# A nanobody against the strand face of a FabZ family dehydratase

A histidine lies amid a stretch of β-strands on the target, a 3-hydroxyacyl-ACP dehydratase of the FabZ family from Actinomycetes. It shares this surface with valines, threonines and charged side chains of both signs. The binder is a 121-residue nanobody. All structures here are generated by modelling, and all effects on binding are predicted from them rather than measured.

Target sequence: MTGFPSSPVEVVERSGVTAVARVRVAADDPVFAGHFPGLPVLPGVAVVEFAHRAAVATAPGPRRLAAIESSRFLRPTFPGTTLTVHLTWDDARCAAVVSDADGVVARIKLRYEEP

Starting nanobody, numbered sequentially along the chain: QVQLQESGGGLVQAGGSLRLSCAASRSIDNILVLNWYRQPPGMQRELVATITEDDNAAYADSVKGRFTISRDRARNTVYLQMNSLKPEDTGVYYCNARVLGPGSDRFKDYWGQGTQVTVSS

The two are predicted to dock like this:
Amino acid sequence: MTGFPSSPVEVVERSGVTAVARVRVAADDPVFAGHFPGLPVLPGVAVVEFAHRAAVATAPGPRRLAAIESSRFLRPTFPGTTLTVHLTWDDARCAAVVSDADGVVARIKLRYEEP
Amino acid sequence: QVQLQESGGGLVQAGGSLRLSCAASRSIDNILVLNWYRQPPGMQRELVATITEDDNAAYADSVKGRFTISRDRARNTVYLQMNSLKPEDTGVYYCNARVLGPGSDRFKDYWGQGTQVTVSS
Repeated sequence: MTGFPSSPVEVVERSGVTAVARVRVAADDPVFAGHFPGLPVLPGVAVVEFAHRAAVATAPGPRRLAAIESSRFLRPTFPGTTLTVHLTWDDARCAAVVSDADGVVARIKLRYEEP
Repeated sequence: QVQLQESGGGLVQAGGSLRLSCAASRSIDNILVLNWYRQPPGMQRELVATITEDDNAAYADSVKGRFTISRDRARNTVYLQMNSLKPEDTGVYYCNARVLGPGSDRFKDYWGQGTQVTVSS
């Protein structure tokens, strides 16, 4: 089984219904062990997982993921990069814009429910 | 790199409406988010409304249902329509644009000079 992403997500800002989180994707993150070993790329599902963890960490209360309503992946992500996740909460929905130093990497829309 | 200029503030009676405008010096299509903040007298600045590059809008609970953020891409302008105004909406309203800057943990924030909104009872 490929490794599950383990790089920690850090909340760096909260401002009303918006928040910013950061994850430094460690070059030795287990997620890379099962992805093309000679040319590692962070899988799209791992980007969604980081966005989800960021959303939960910044939610106004406990939340259970109900749906991934959309995901668009614009550029690949490589080991050692830092991702910034900008989150916008609207009731049960959270829009995540994931970026690196070169621009937007992904746009993800998540819907939650109370546990 | 982005210059913002607010307009549309003024004195209005409770229950009235105002429309704030924020003109940007260049295209706002590549800005990460556009925000309206306000600073009530003697209080800290607070987020009022936000709109993302792909038109996801959200509002502070205190203004939800009364305020609407929108933008006109052709005019490089973001708006705040404020209806059913209350005295507690009094404050200086600031337009803010957040742009991706160098480095993954650094956004650049551009601020307008602010426009005064005063709601009298």

At the start, Leu32 and Val33 of CDR1 rest on that histidine, target His86. CDR2 lies over target Val17, Thr18 and Ala95, while CDR3 reaches target Glu13, Val20 and Arg22. Each variant is built on the current lead, the best design so far, and compared with it.

## Ala57Trp

Ala57 in CDR2 only grazes target Asp90. The predicted affinity of the Ala57Trp variant, set against the starting design, comes out ahead, and it becomes the current lead. Tryptophan grazes Asp90 just as lightly, so the contacts do not explain the gain.

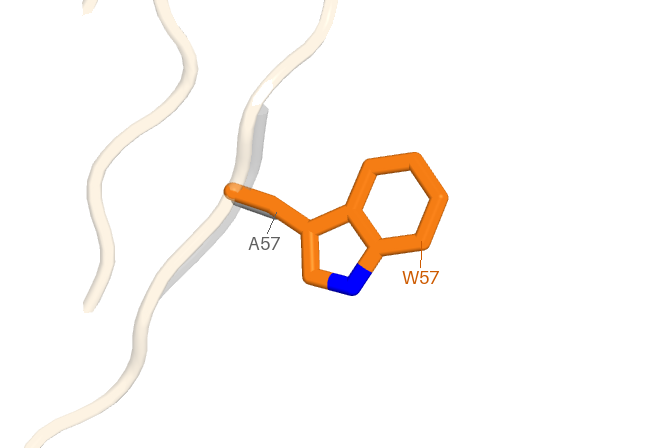
Ala57Trp, with the old side chain gray and the new one orange; target residues, where close-ups include them, are blue. Each close-up shows one of several predicted models, with close polar atoms joined by dashes; the description keeps to bonds found in a majority of the models.

## Asp54Trp

In the current lead, Asp54 of CDR2 forms salt bridges with target Arg72 and Arg107 and lies against the latter. According to the prediction, the Asp54Trp variant binds far worse than the lead. It has no reliable pose, probably because a bulky, neutral indole cannot replace a carboxylate paired with arginines.

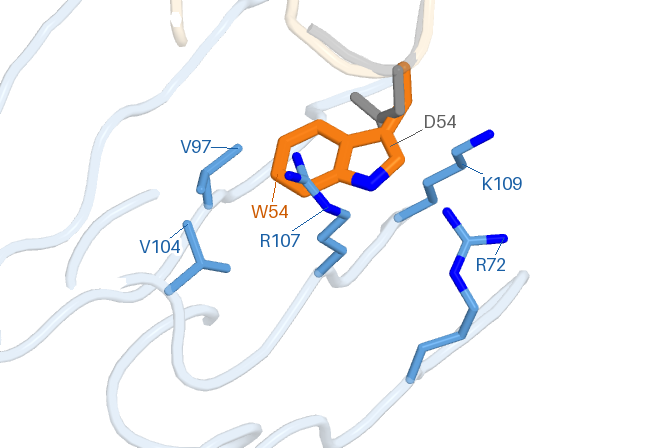
Asp54Trp with target Arg72, Arg107 and Lys109.

## Asp54Trp, Ala58Phe and Asp105Tyr

Aromatic rings replace the arginine-paired Asp54, its CDR2 neighbour Ala58, which rests on target Val17 and Asp90, and CDR3 Asp105, which has a backbone hydrogen bond with target Arg22. For this binder, the combination is predicted to hinder binding severely. No convincing complex emerges. Asp54Trp is damaging enough alone that the other substitutions cannot be judged.

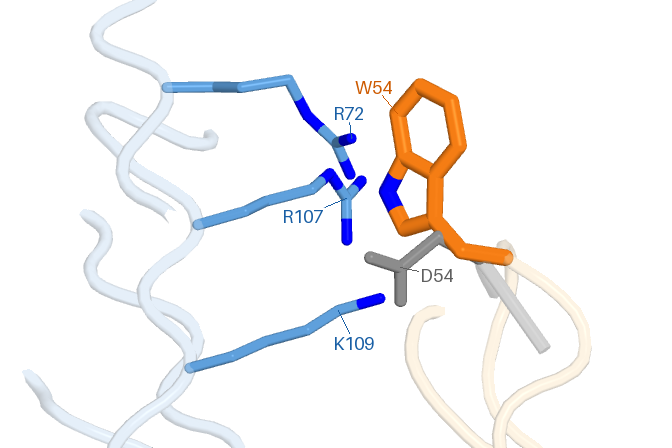
Asp54Trp in the triple variant, with target Arg72, Arg107 and Lys109.

## Asp54Arg, Ala58Val and Phe107Leu

This variant reverses the charge of Asp54, enlarges Ala58 and shrinks Phe107, the CDR3 ring covering target Val20 and Thr84. Carrying these substitutions, the binder forms a modelled interaction far weaker than that of the current lead. Its placement is uncertain. Repulsion from target Arg72 and Arg107 is plausible, though altered packing may contribute.

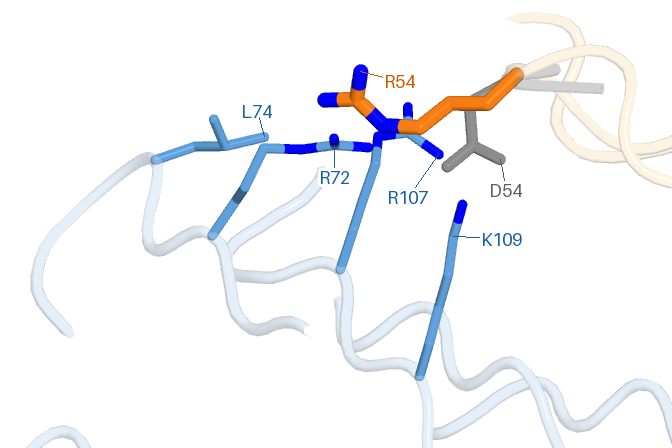
Asp54Arg with target Arg72, Leu74, Arg107 and Lys109.

## Leu32Phe, Thr50Ile and Asp54Ser

Leu32 lies against target His86 and Val97, CDR2 Thr50 against target Thr18, and Asp54 beside the arginines. With all three replaced, computed affinity comes out far behind the current lead, and no dependable pose is found. Serine gives up the charge pairing, but crowding at position 32 or 50 could also matter.

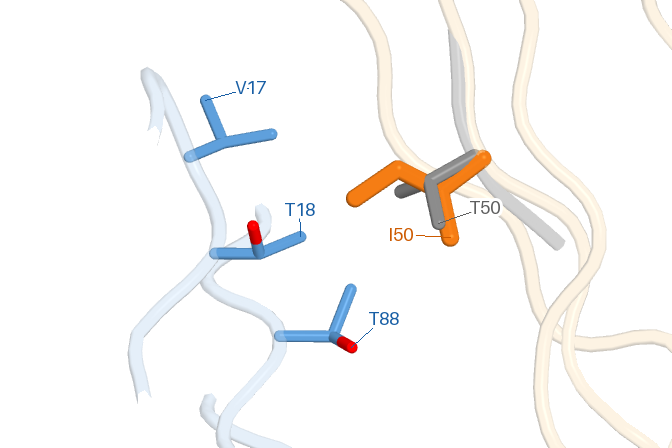
Thr50Ile with target Val17, Thr18 and Thr88.

## Arg98Glu and Asp105Glu

In CDR3, Arg98 forms a salt bridge with target Glu13, and Asp105 has its backbone hydrogen bond with target Arg22. According to the prediction, the double glutamate variant binds far worse than the current lead. It cannot be placed with confidence. Setting an acid opposite Glu13 seems the likelier cause, although neither substitution is tested alone.

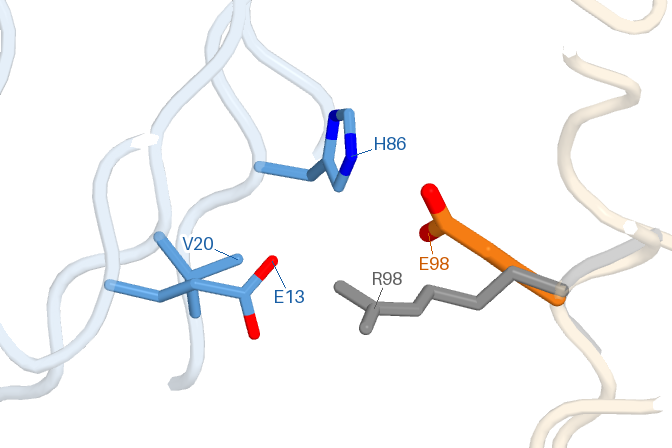
Arg98Glu with target Glu13, Val20 and His86.

## Leu32Ser, Trp57Arg and Arg98Lys

Leu32 covers target His86 and Val97, Trp57 brushes target Asp90, and Arg98 pairs with target Glu13. Together, these substitutions are expected to hinder binding greatly. The binding mode is unresolved. Serine may surrender nonpolar contact, and lysine may lack the reach and geometry of arginine despite keeping its charge.

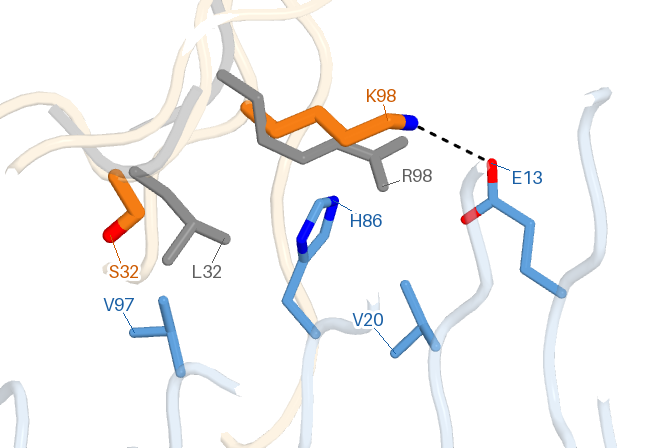
Arg98Lys and Leu32Ser with target Glu13, Val20, His86 and Val97.

## Val33Ser and Asp105Gly

Val33 only skims target His86 in the current lead, and Asp105 engages target Arg22 through a backbone hydrogen bond. Carrying Val33Ser and Asp105Gly, the binder forms a predicted interaction stronger than that of the lead, and both are kept.

Ser33 makes no steady contact, and Gly105 lightly touches target Arg22 and Thr84. Binder Leu47 also loses its packing against target Ser15, as does Phe107 against target Thr84. These contacts do not account for the gain; glycine might let CDR3 bend more comfortably.

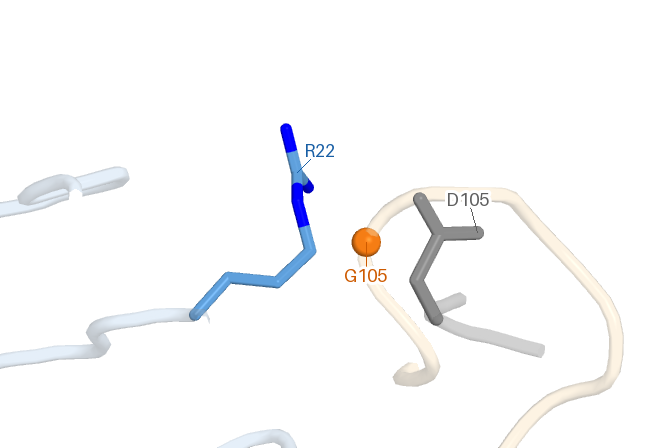
Asp105Gly with target Arg22.

## Leu32Ile

Leu32 in CDR1 now rests on target His86. The modelled affinity of the Leu32Ile variant comes out ahead of the current lead, which it replaces. Ile32 keeps the histidine contact, while in CDR3 Leu100 gains packing against target Ser99 and Phe107 regains target Thr84. Branching nearer the backbone may help the neighbouring loop settle.

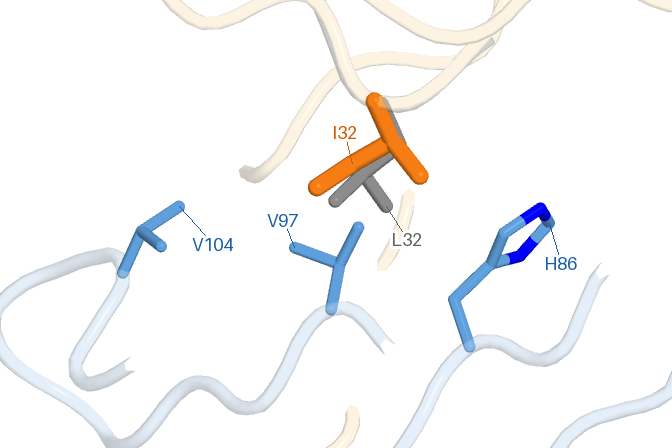
Leu32Ile with target His86, Val97 and Val104.

## Ile32Val and Thr52Ser

Ile32, on target His86, and CDR2 Thr52, at the edge of target Thr88, each give up a methyl group. According to the prediction, this variant binds far worse than the current lead.

Val32 still meets His86, but binder Phe107 no longer does, and Ser52 has no steady partner. A salt bridge gained between binder Glu53 and target Arg107 does not compensate. Looser packing around the histidine is a likely reason, and either substitution could be responsible.

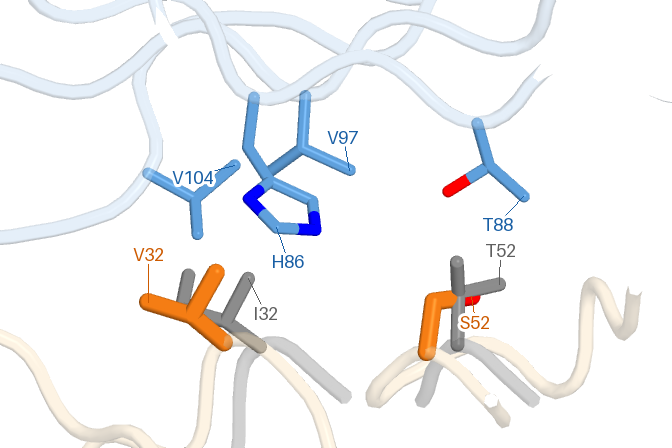
Ile32Val and Thr52Ser with target His86, Thr88 and Val97.

## Asn56Ile and Ser104Thr

Asn56 in CDR2 sits against target Ala95 and hydrogen-bonds to target Lys109; Ser104 in CDR3 grazes target Thr82 and Ala101. For this binder, the pair of substitutions is predicted to hinder binding severely. No trustworthy pose results. Suspicion falls on position 56, since an isoleucine side chain cannot accept a hydrogen bond.

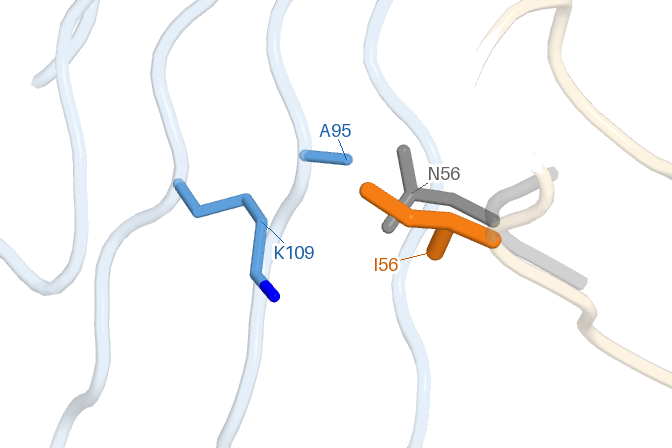
Asn56Ile in the double variant, with target Ala95 and Lys109.

## Asn56Ile

Here only the amide facing target Ala95 and Lys109 is replaced. Carrying Asn56Ile, the binder forms a computed interaction far weaker than that of the current lead, again without a settled pose. This substitution thus suffices for the loss, probably by depriving the lysine of a polar partner or by fitting poorly against Ala95.

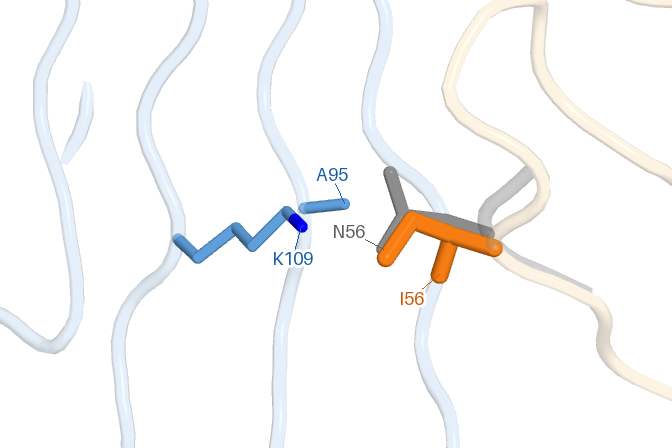
Asn56Ile with target Ala95 and Lys109.

## Glu53Val and Ser104Gln

Glu53 in CDR2 makes only glancing contact with target Arg107, as Ser104 does with target Thr82 and Ala101. The predicted affinity of this variant comes out far behind the current lead.

Val53 settles on target Val97, binder Thr52 meets target Thr88, and Gln104 brushes Ala101. However, binder Asp54 loses its salt bridge with Arg107, which suggests that the added packing is worth less than that charge pair.

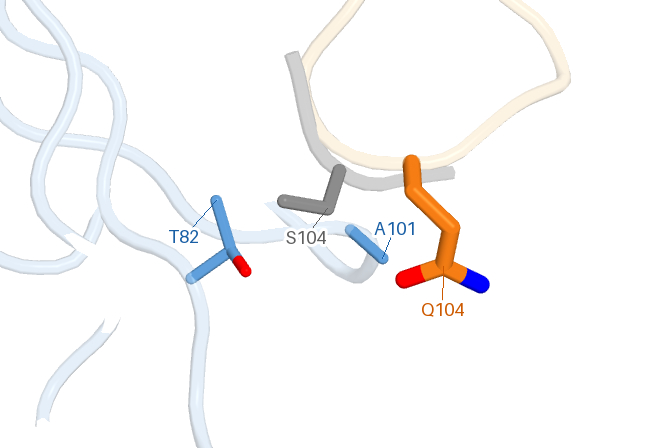
Ser104Gln with target Thr82 and Ala101.

## Ser104Thr

Ser104, loosely beside target Thr82 and Ala101, gains a methyl group. According to the prediction, the variant binds about as well as the current lead, which keeps its serine. Thr104 merely skims Ala101, as might be expected of a peripheral position.

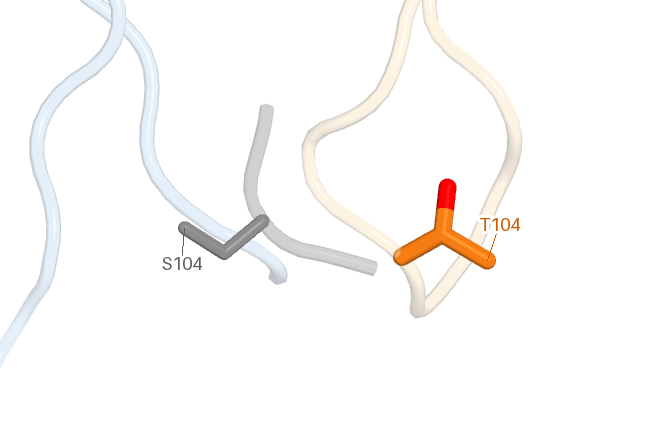
Ser104Thr in close-up.

## Ser33Ile

Ser33 of CDR1 lightly touches target His86 in the current lead. For this binder, Ser33Ile is predicted to hinder binding greatly. No clear pose is obtained. Since both valine and serine have been accommodated here, isoleucine may exceed the available space.

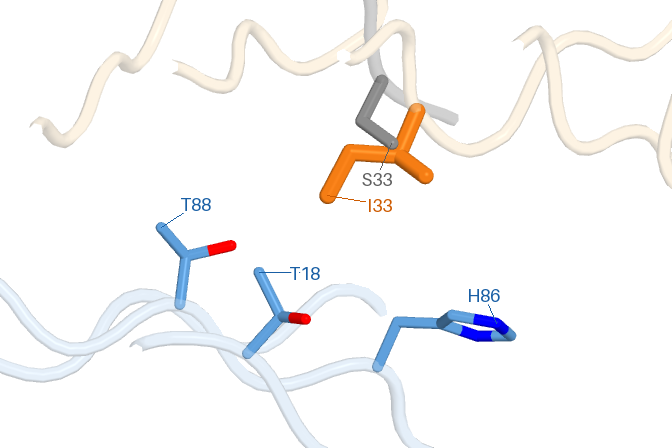
Ser33Ile with target Thr18, His86 and Thr88.

## Trp57His

Trp57 has only marginal contact with target Asp90. Carrying Trp57His, the binder forms a modelled interaction that roughly matches that of the current lead, and tryptophan stays. Histidine makes the same faint contact, so the indole itself appears dispensable.

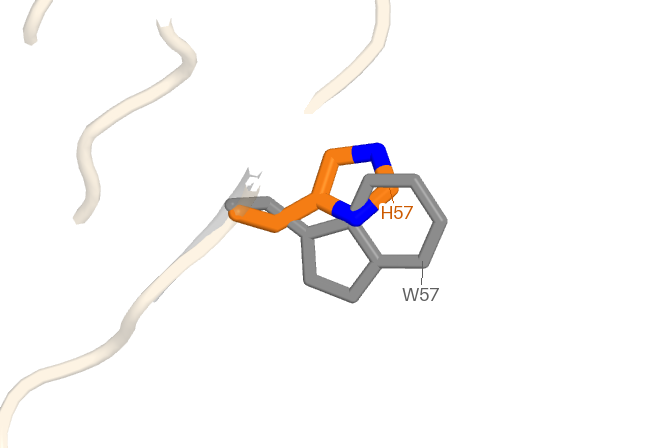
Trp57His in close-up.

## Glu53Asp, Trp57Lys and Pro102Leu

Glu53 grazes target Arg107, Trp57 grazes target Asp90, and Pro102 in CDR3 has no steady contact. The predicted affinity of this variant, set against the current lead, comes out ahead, and all three substitutions are kept.

Asp53 forms a salt bridge with Arg107, Leu102 lies against target Asp102, and Lys57 only brushes Asp90. The shorter acid may align better with the arginine, and leucine may extend the contact surface, but no substitution can be credited individually.

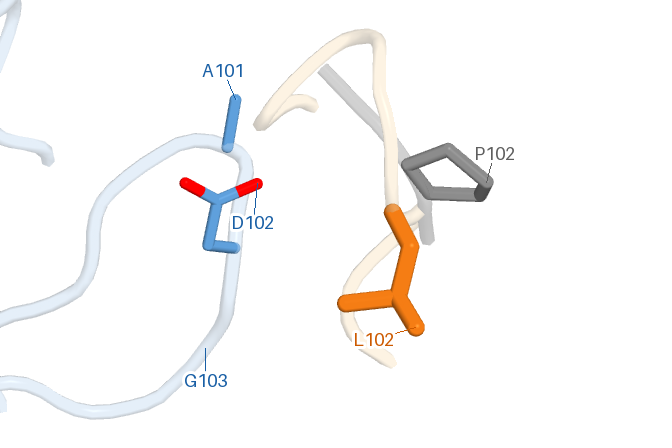
Pro102Leu with target Ala101, Asp102 and Gly103.

## The resulting design and what the target favours

This last variant is the best overall, with a confidently modelled interface and predicted binding far better than at the start. It carries Leu32Ile, Val33Ser, Glu53Asp, Ala57Lys, Pro102Leu and Asp105Gly.

Final sequence: QVQLQESGGGLVQAGGSLRLSCAASRSIDNIISLNWYRQPPGMQRELVATITDDDNKAYADSVKGRFTISRDRARNTVYLQMNSLKPEDTGVYYCNARVLGLGSGRFKDYWGQGTQVTVSS

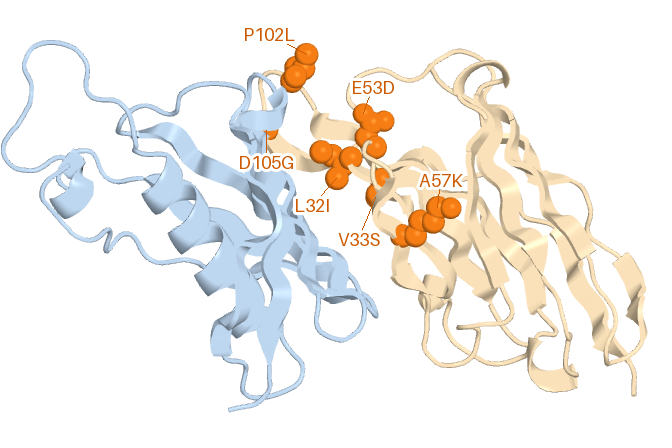
The final complex, with the target pale blue, the binder pale orange and side chains that differ from the start as orange spheres.

The predictions favour close nonpolar packing around target His86. Binder Ile32 and Phe107 supply it, with the phenylalanine also covering target Val20 and Thr84, while position 33 stays small. Binder Leu47, Thr50 and Ala58 rest on the target's Val17 and Thr18 patch, and Leu100 and Leu102 on its segment from Ser99 to Gly103, though their separate contributions are untested.

They also favour matched polar partners: aspartate at binder position 54, and probably 53, facing target Arg107, and an amide at 56 for target Lys109. On less direct evidence, arginine at 98 suits target Glu13, and framework Lys64 complements target Asp90 and Asp91. Binder positions 57 and 104 appear to allow some variation.

The changes to avoid, according to the predictions, are those that remove the acid at 54 or disturb its salt bridge, put isoleucine at 33 or 56, set an acid opposite target Glu13, or loosen the packing on the histidine.